# Fitting a helical minibinder to a bacterial 8-oxo-dGTP diphosphatase

This site on a bacterial 8-oxo-dGTP diphosphatase poses a problem of mixed chemistry. Exposed phenylalanine and leucine side chains lie among small polar residues and carboxylates, so a binder has to cover greasy patches while compensating the polar groups it takes out of water.

Target sequence: MSINHSIAGIVRRDGKFLIAKRKPGGALSEKWEFPGGKVEQGETDREAIIREWDEEFRIDVEPGVFICSGTFSHKGKDFLLSAYEVTLLSENFQLLEHTEIQWKTMDTIEKMDVADSDRGLFSQIKEFYSLN

Starting binder, 87 residues: GVEDLTDSEKNALYKHFGLTPKTLEKAFEELKFDDPENIKHLKLHIRIADGGATAEEAKEFIQVMKKKSAKEISAMNKLMRAAKKLQ

In silico complex, binder last:
């Protein structure tokens, strides 16, 4: 029995946010996202953040504070998405699930082809960082 | 109030949500956090984040979140907003 929720990692540097483009062929094919993934049974959100960033980038991270949560629907199923601040402990990215990473302002990210679930968090992320 | 949370729940708030004991106590006072439903939903959110929620508990929480409008925010979000103002 899996719990239907995912985490997203928000990495902010000099007013810009790390955003990554998914590889073709998956459920979020070629969409931009704040990197993350499903939380596994028995796993804490913080453990899932560390595991997903290792799996997707081979990057060690330190999970930070909770920012916000939202719900989204995918193929008729409902999921919880929780966003956390993330600090990079290294920057030697290997792109195992993505084709590209970029550092962009929220204004720019809002105009990109971002996954619907992540787009649903924009207003709360902007509020957390006091952006307009 | 904050007395409705166990030590384990408080520790989860410190570790996973970045609250300090002082900030948590003040945020609970600011919100007058006495509504049993808000406490229940806060506890569910904590269990989800801490890996302890059952599938049924997670489904229950997701349905609660879906019913909230853009003007209604979760108990956790209310707490985090209050805590941020205290910084």

All structures and binding outcomes here are computed predictions, not measurements. Each step mutates the best binder so far, which we call the reference.

## 1. Ala12Thr, Ala49Phe and Ile62Leu

Ala12 in helix 1 has no steady target contact. Ala49 in helix 3 shares a backbone hydrogen bond with target Asp45, and Ile62 in helix 4 rests against target Asn4, Asp78, Phe79 and Leu80. The predicted affinity with these mutations trails the reference's by far.

Phe49 meets target Asp45, Arg46 and Tyr84 but lacks the backbone bond, while Leu62 touches target Ile3, Asp78 and Leu80. The bulky ring may prevent close backbone approach.

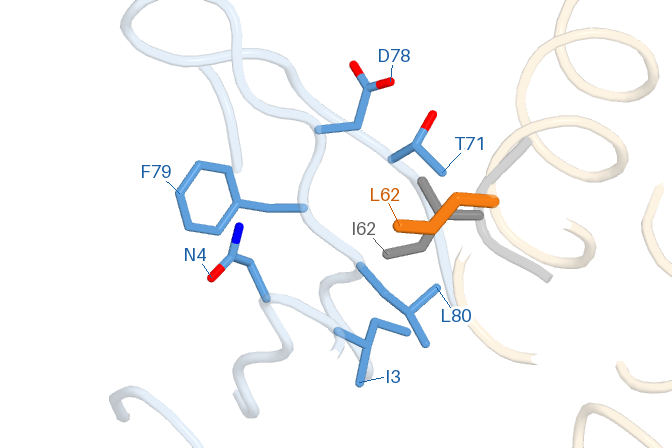
Ile62Leu near target Asp78, Phe79 and Leu80, with the old side chain gray, the new one orange and target residues blue. Here and below, any dashes link polar atoms that lie close in one sampled model; the discussion ignores those that don't recur across predictions.

## 2. His16Lys, Ala49Pro and Met76Ile

His16 in helix 1 touches target Thr44 and Arg46, Ala49 bonds to target Asp45, and Met76 in helix 5 meets target Phe66. What these mutations do to predicted binding is weaken it severely.

No reliable pose emerges. Proline lacks an amide hydrogen and strains helices, making it a plausible culprit at a backbone contact.

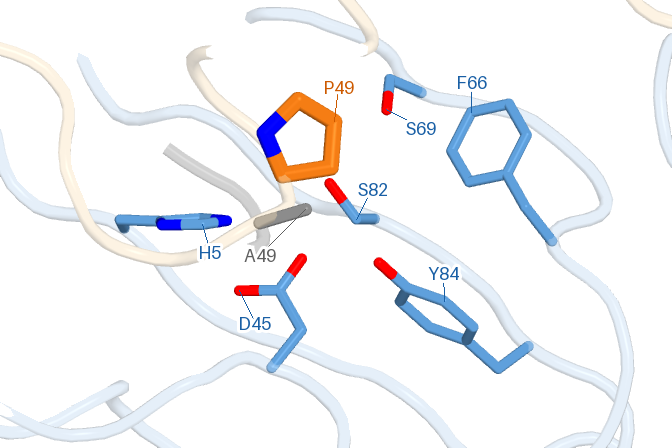
Ala49Pro with target Asp45, Phe66 and Tyr84.

## 3. Phe17Ala, Lys66Arg and Met76Gly

Phe17 in helix 1 and Met76 both contact target Phe66. Binder Lys66, in helix 4, touches target Thr71 and forms a salt bridge with target Asp78. Under these mutations, the interface is expected to become weaker.

Arg66 keeps the bridge and adds a hydrogen bond to target Ser73, but Ala17 only grazes the target and Gly76 loses contact. Uncovering target Phe66 probably outweighs the new bond.

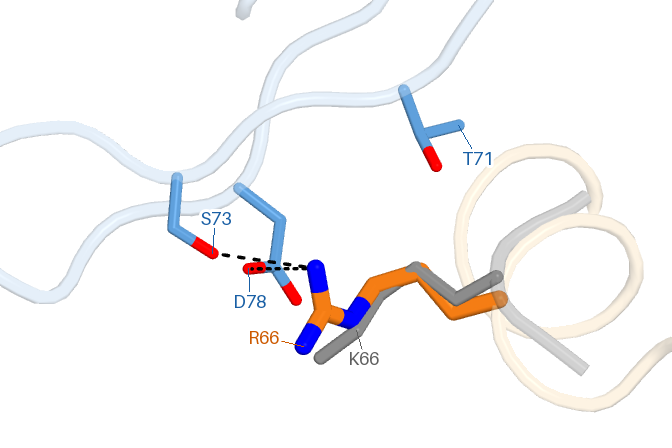
Lys66Arg with target Thr71, Ser73 and Asp78.

## 4. Gly51Leu and Arg81Asn

Gly51, in a loop, brushes target Gly42, Glu43 and Thr44, while Arg81 in helix 5 pairs with target Glu127. With these mutations, modelled affinity moves sharply downward.

The binder cannot be placed with confidence, so contacts offer no explanation. Leucine could crowd the loop, and asparagine cannot supply arginine's charge.

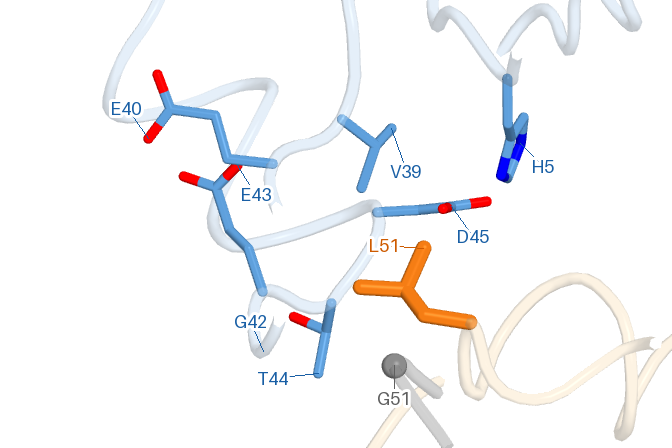
Gly51Leu with target Gly42, Glu43 and Thr44.

## 5. Phe17Tyr, Ala53Phe and Met65Ser

Phe17 meets target Phe66, loop residue Ala53 skims target Ile3, and Met65 in helix 4 lies on target Ser69 and Thr71. The computed affinity of this variant falls far short of the reference's.

Its pose is uncertain. Serine may be too small to cover the target strand, though either new aromatic side chain could also interfere.

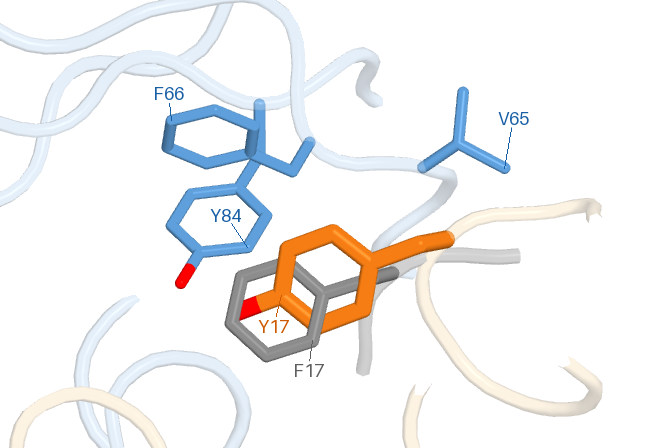
Phe17Tyr with target Val65, Phe66 and Tyr84.

## 6. His16Glu and Ile48Trp

His16 lies against target Thr44 and Arg46, and Ile48 in helix 3 against target His5 and Leu80. The predicted effect on binding is to weaken it greatly.

There is no dependable structure to inspect, but tryptophan may simply be too large for the space isoleucine fills.

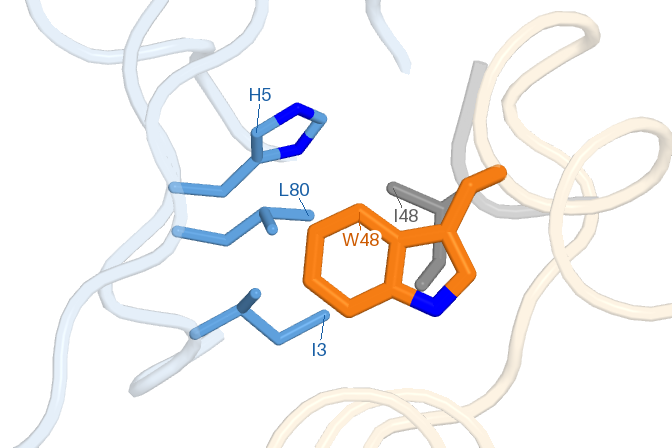
Ile48Trp with target Ile3, His5 and Leu80.

## 7. Phe17Asp and Lys66Glu

Phe17 contacts target Phe66, and binder Lys66 pairs with target Asp78. Under these mutations, the modelled interface becomes much weaker.

The pose is unresolved. Chemistry suggests two penalties: one new carboxylate would face an aromatic ring, and the other a like charge.

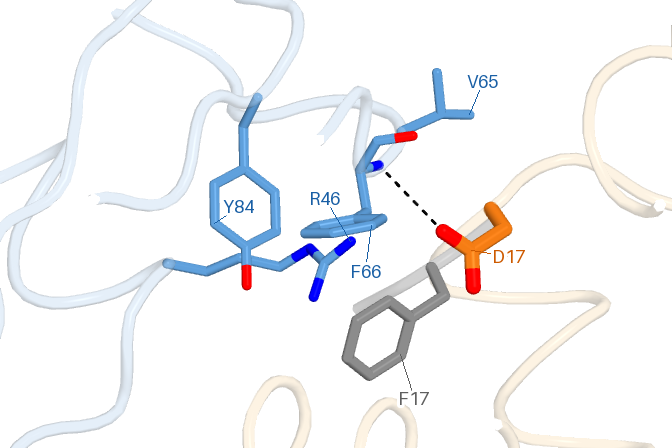
Phe17Asp with target Arg46, Val65, Phe66 and Tyr84.

## 8. Lys10Leu, His45Met and Lys84Gln

Lys10 in helix 1 has no lasting target partner, and His45 in helix 3 touches target Phe66. Lys84 in helix 5 leans on target Phe128 and bonds to its backbone. With these mutations, predicted affinity moves downward.

Leu10 stays out of contact, Met45 still meets target Phe66, and Gln84 switches to target Val65. Helix 5 gains contacts with target Gln124, Glu127 and Phe128, but binder Met76 leaves target Phe66 and binder Met65 leaves target Thr71. No single cause stands out.

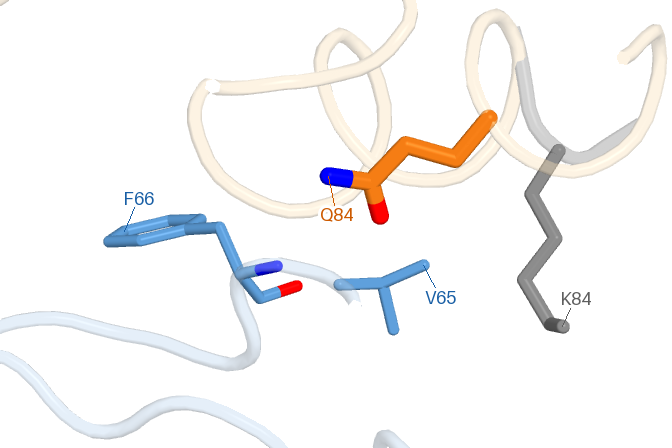
Lys84Gln with target Val65 and Phe66, the old binder superposed on the new pose.

## 9. Ala49Ser, Met65Phe and Lys84Ser

Ala49 bonds to the backbone of target Asp45, Met65 covers target Ser69 and Thr71, and Lys84 holds target Phe128. The predicted affinity conferred by these mutations exceeds that of the reference, and all three are carried forward.

Ser49 keeps the backbone bond and adds another hydrogen bond to target Asp45. Phe65 spans target Ser69, Gly70 and Thr71, while Ser84 has no steady partner. Binder Asn77 and Arg81 take over from Met76 against target Phe66. A flat ring plausibly suits the strand surface that glycine leaves open, although no mutation can be credited alone.

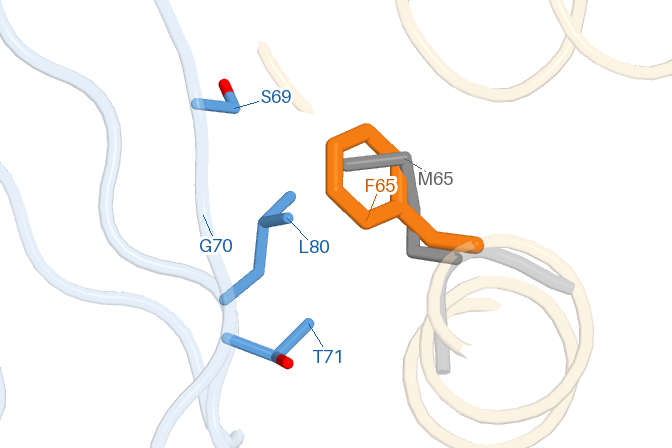
Met65Phe with target Ser69, Gly70, Thr71 and Leu80.

## 10. Ile62Val and Phe65Ile

In the new reference, Ile62 contacts target Asn4 and Asp78 through Leu80, while Phe65 covers target Ser69 through Thr71. What this pair does to computed binding is weaken it greatly.

Val62 touches target Ile3, Thr71 and Asp78, and Ile65 reaches only target Thr71. The smaller side chains probably leave both strands poorly covered.

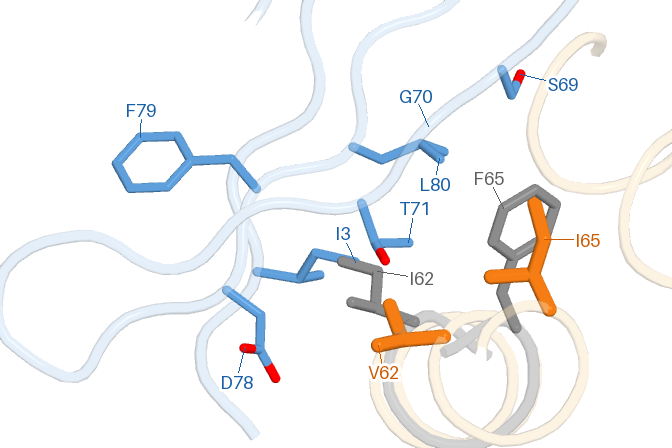
Ile62Val and Phe65Ile with target Ser69 through Thr71 and Asp78 through Leu80.

## 11. Phe61Tyr and Arg81Ser

Phe61 in helix 4 sits on target Leu80. Arg81 lies against target Phe66, Ile67 and Phe128 and bonds to the Ile67 backbone. Under these mutations, the interface is predicted to become weaker.

Tyr61 retains its partner. Ser81 still touches both target phenylalanines but loses target Ile67, suggesting that reach matters here. A new salt bridge from binder Lys78 to target Glu127 apparently does not compensate.

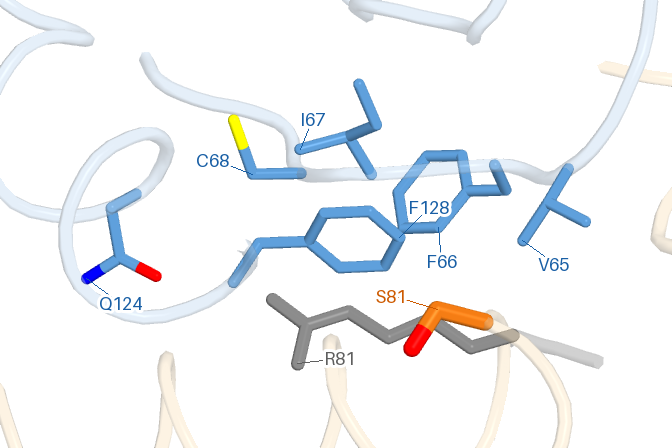
Arg81Ser with target Phe66, Ile67 and Phe128.

## 12. His45Met and Arg81Asn

His45 touches target Phe66 and, in this reference, bonds to target Ser69. Arg81 engages target Phe66, Ile67 and Phe128. With both replaced, expected affinity drops steeply.

Met45 merely brushes target Ser69, Asn81 keeps only target Phe128, and binder Asn77 leaves target Phe66. The combined loss of packing around that ring is a likely cause.

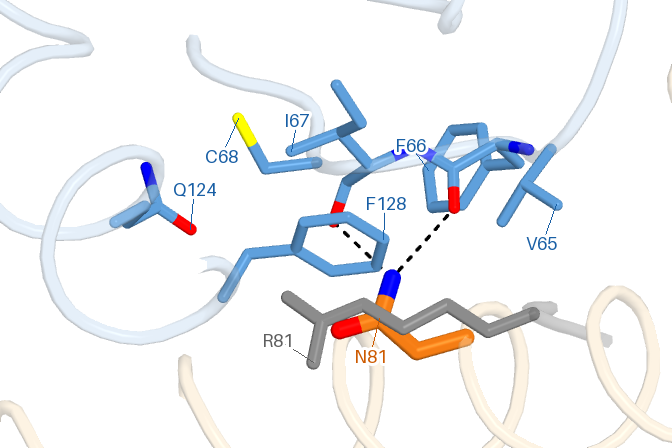
Arg81Asn with target Phe66, Ile67 and Phe128.

## 13. Ser49Ala and Phe65Pro

Ser49 hydrogen-bonds to target Asp45, and Phe65 lies across target Ser69 through Thr71. The modelled affinity of this pair lags far behind the reference's.

The binder shifts, leaving Ala49 faintly touching target Leu80 and Pro65 without a steady contact. Binder His45 and Phe61 lose their partners too. Proline probably distorts helix 4 as well as removing the ring.

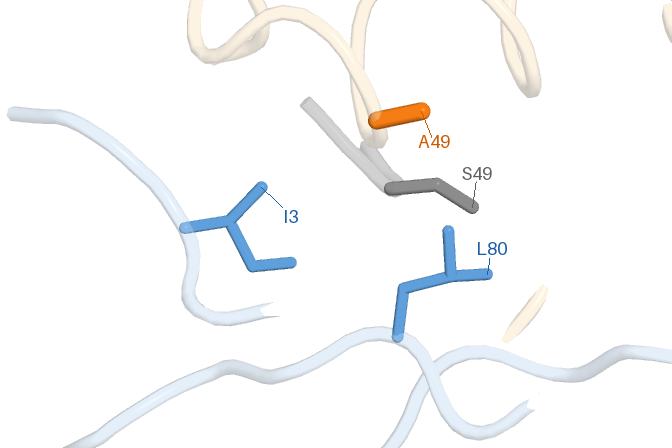
Ser49Ala with target Ile3 and Leu80, the old binder superposed on the new pose.

## 14. His45Lys and Phe65Met

His45 contacts target Phe66 and Ser69, while Phe65 covers the strand around target Gly70. These mutations are predicted to weaken binding.

Lys45 stays against target Phe66 and trades the Ser69 hydrogen bond for a salt bridge with target Asp45. Met65 touches only target Ser69. The ion pair may not repay the lost strand coverage.

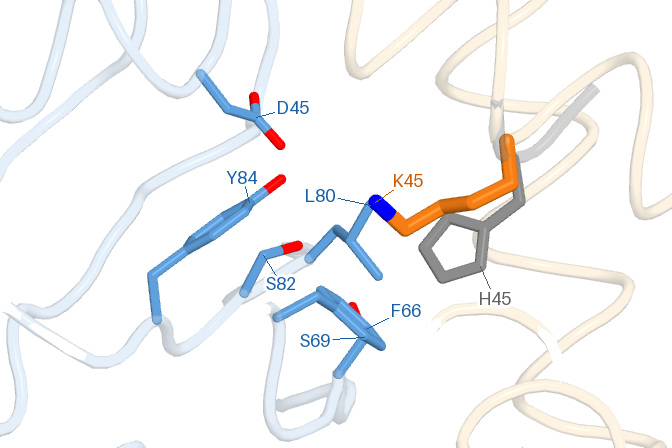
His45Lys with target Asp45, Phe66 and Ser69.

## 15. Asp50Ser, Gln63Arg and Phe65Leu

Asp50 in helix 3 grazes target Thr44, Gln63 in helix 4 bonds to target Asp78, and Phe65 spans target Ser69 through Thr71. Under these mutations, the computed interface becomes far weaker.

Ser50 remains marginal, Arg63 has no steady partner, and Leu65 meets only target Thr71. Binder His45 also loses its bond to target Ser69. Hydrophobicity alone seems insufficient at binder position 65, though the lost glutamine bond may contribute.

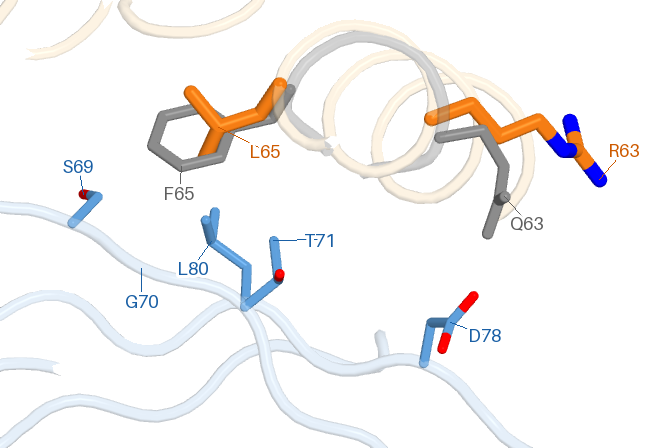
Phe65Leu and Gln63Arg with target Ser69, Gly70, Thr71 and Asp78.

## 16. Ala58Leu and Ile62Asp

Ala58 in helix 4 touches target Ile3, and Ile62 rests on target Asn4 and Asp78 through Leu80. With these mutations, predicted affinity moves far downward.

Leu58 keeps its partner, but Asp62 exchanges all that packing for a hydrogen bond to target Thr71. Binder His45 and Gln63 lose their hydrogen bonds. A carboxylate is probably costly beside target Asp78 and the nonpolar Leu80.

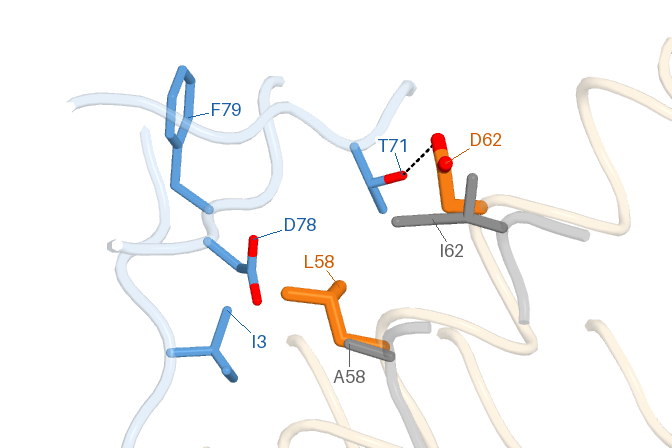
Ile62Asp and Ala58Leu with target Ile3, Thr71, Asp78 and Phe79, the old binder superposed on the new pose.

## 17. Ala58Val and Ser74Leu

Ala58 contacts target Ile3, and Ser74 in helix 5 bonds to target Glu127. The predicted affinity conferred by this pair surpasses the reference's, and both mutations are carried forward.

Val58 only skims target Asn4 and His5, while Leu74 lies against target Glu127. Binder Arg81 gains target Val65, and binder Ser49 retains only its backbone bond to target Asp45. These contacts do not clearly explain the gain, though leucine may bury more surface or stabilize its helix.

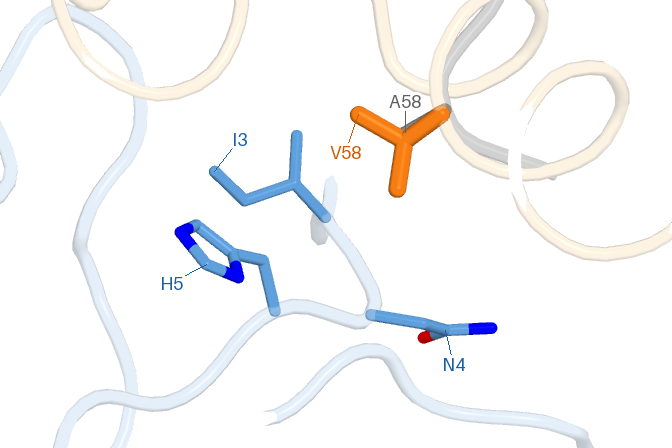
Ala58Val with target Ile3, Asn4 and His5.

## 18. Lys32Gly, His45Met and Leu86Asn

Neither Lys32, in a loop, nor Leu86, in helix 5, steadily contacts the target. His45 touches target Phe66 and bonds to target Ser69. What these mutations do to predicted binding is leave it about as is, and the reference stands.

Gly32 and Asn86 remain out of contact, and binder Gln87 gains a bond to target Arg46. Met45 loses the hydrogen bond but keeps target Phe66, unlike in step 12, suggesting that the packing matters more.

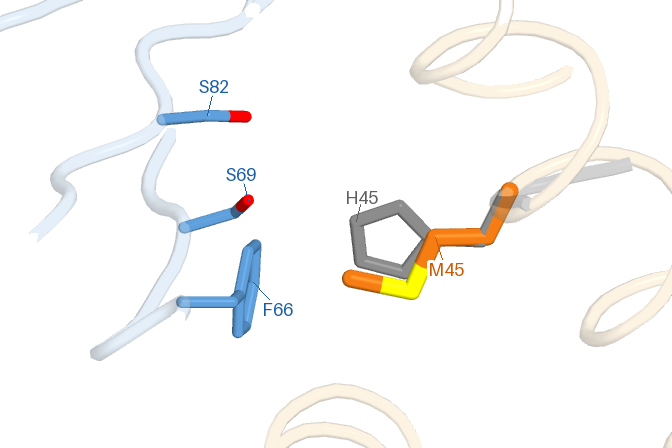
His45Met with target Phe66, Ser69 and Ser82.

## 19. Phe61Trp and Ile62Tyr

Phe61 rests on target Leu80, and Ile62 now contacts target Thr71 and Asp78 through Leu80. Under these mutations, the interface is expected to become much weaker.

No trustworthy pose results. Enlarging two neighbors at once may hold helix 4 away from the target strands.

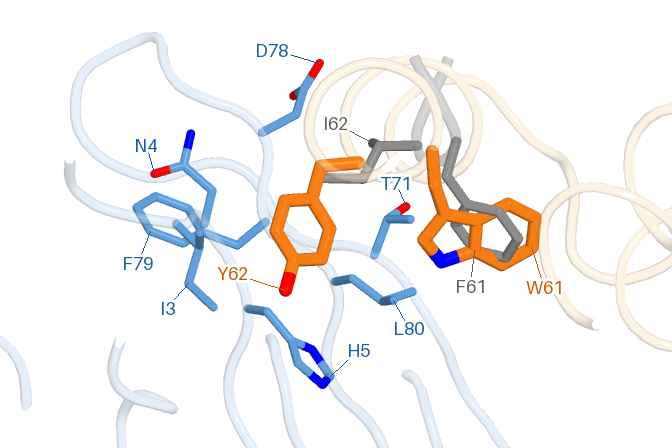
Ile62Tyr and Phe61Trp with target Thr71, Asp78, Phe79 and Leu80, the variant superposed on the earlier design's pose.

## What this target wants from a binder

The best design comes from step 17 and carries Ala49Ser, Ala58Val, Met65Phe, Ser74Leu and Lys84Ser. Its predicted binding is far better than the start's, and its interface is modelled with confidence.

Final binder: GVEDLTDSEKNALYKHFGLTPKTLEKAFEELKFDDPENIKHLKLHIRISDGGATAEEVKEFIQVFKKKSAKEILAMNKLMRAASKLQ

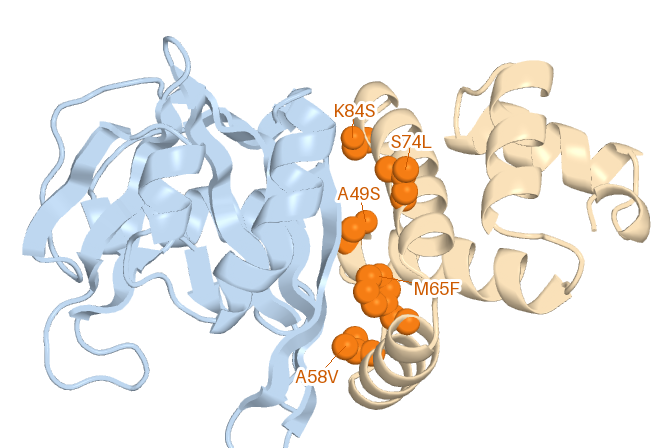
The final complex, with the target pale blue, the binder pale orange and side chains that differ from the start as orange spheres.

Because the mutations came in groups, preferences at single positions remain inferences. On helix 4, the predictions favor a flat aromatic Phe65 over target Ser69 through Thr71, with Phe61 and the branched Ile62 against target Leu80. Binder Gln63 and Lys66 supply a hydrogen bond and a positive charge to target Asp78.

On helix 3, they favor an aliphatic Ile48 against target His5 and Leu80, a small residue at 49 that preserves the backbone bond to target Asp45, and a side chain at 45 that reaches target Phe66. Helix 5 surrounds that same ring with Asn77, Met80, Arg81 and, in the final model, Ser84. The long, cationic Arg81 also reaches the backbone of target Ile67 and pairs with target Glu127, where binder Leu74 rests.

The predictions disfavor prolines in the contacting helices, large aromatics at binder positions 48, 49 and 62, shorter residues at 81, and nonaromatic replacements at 65. They also argue against placing carboxylates opposite target Phe66 or Asp78, and against giving up close packing for an isolated polar bond.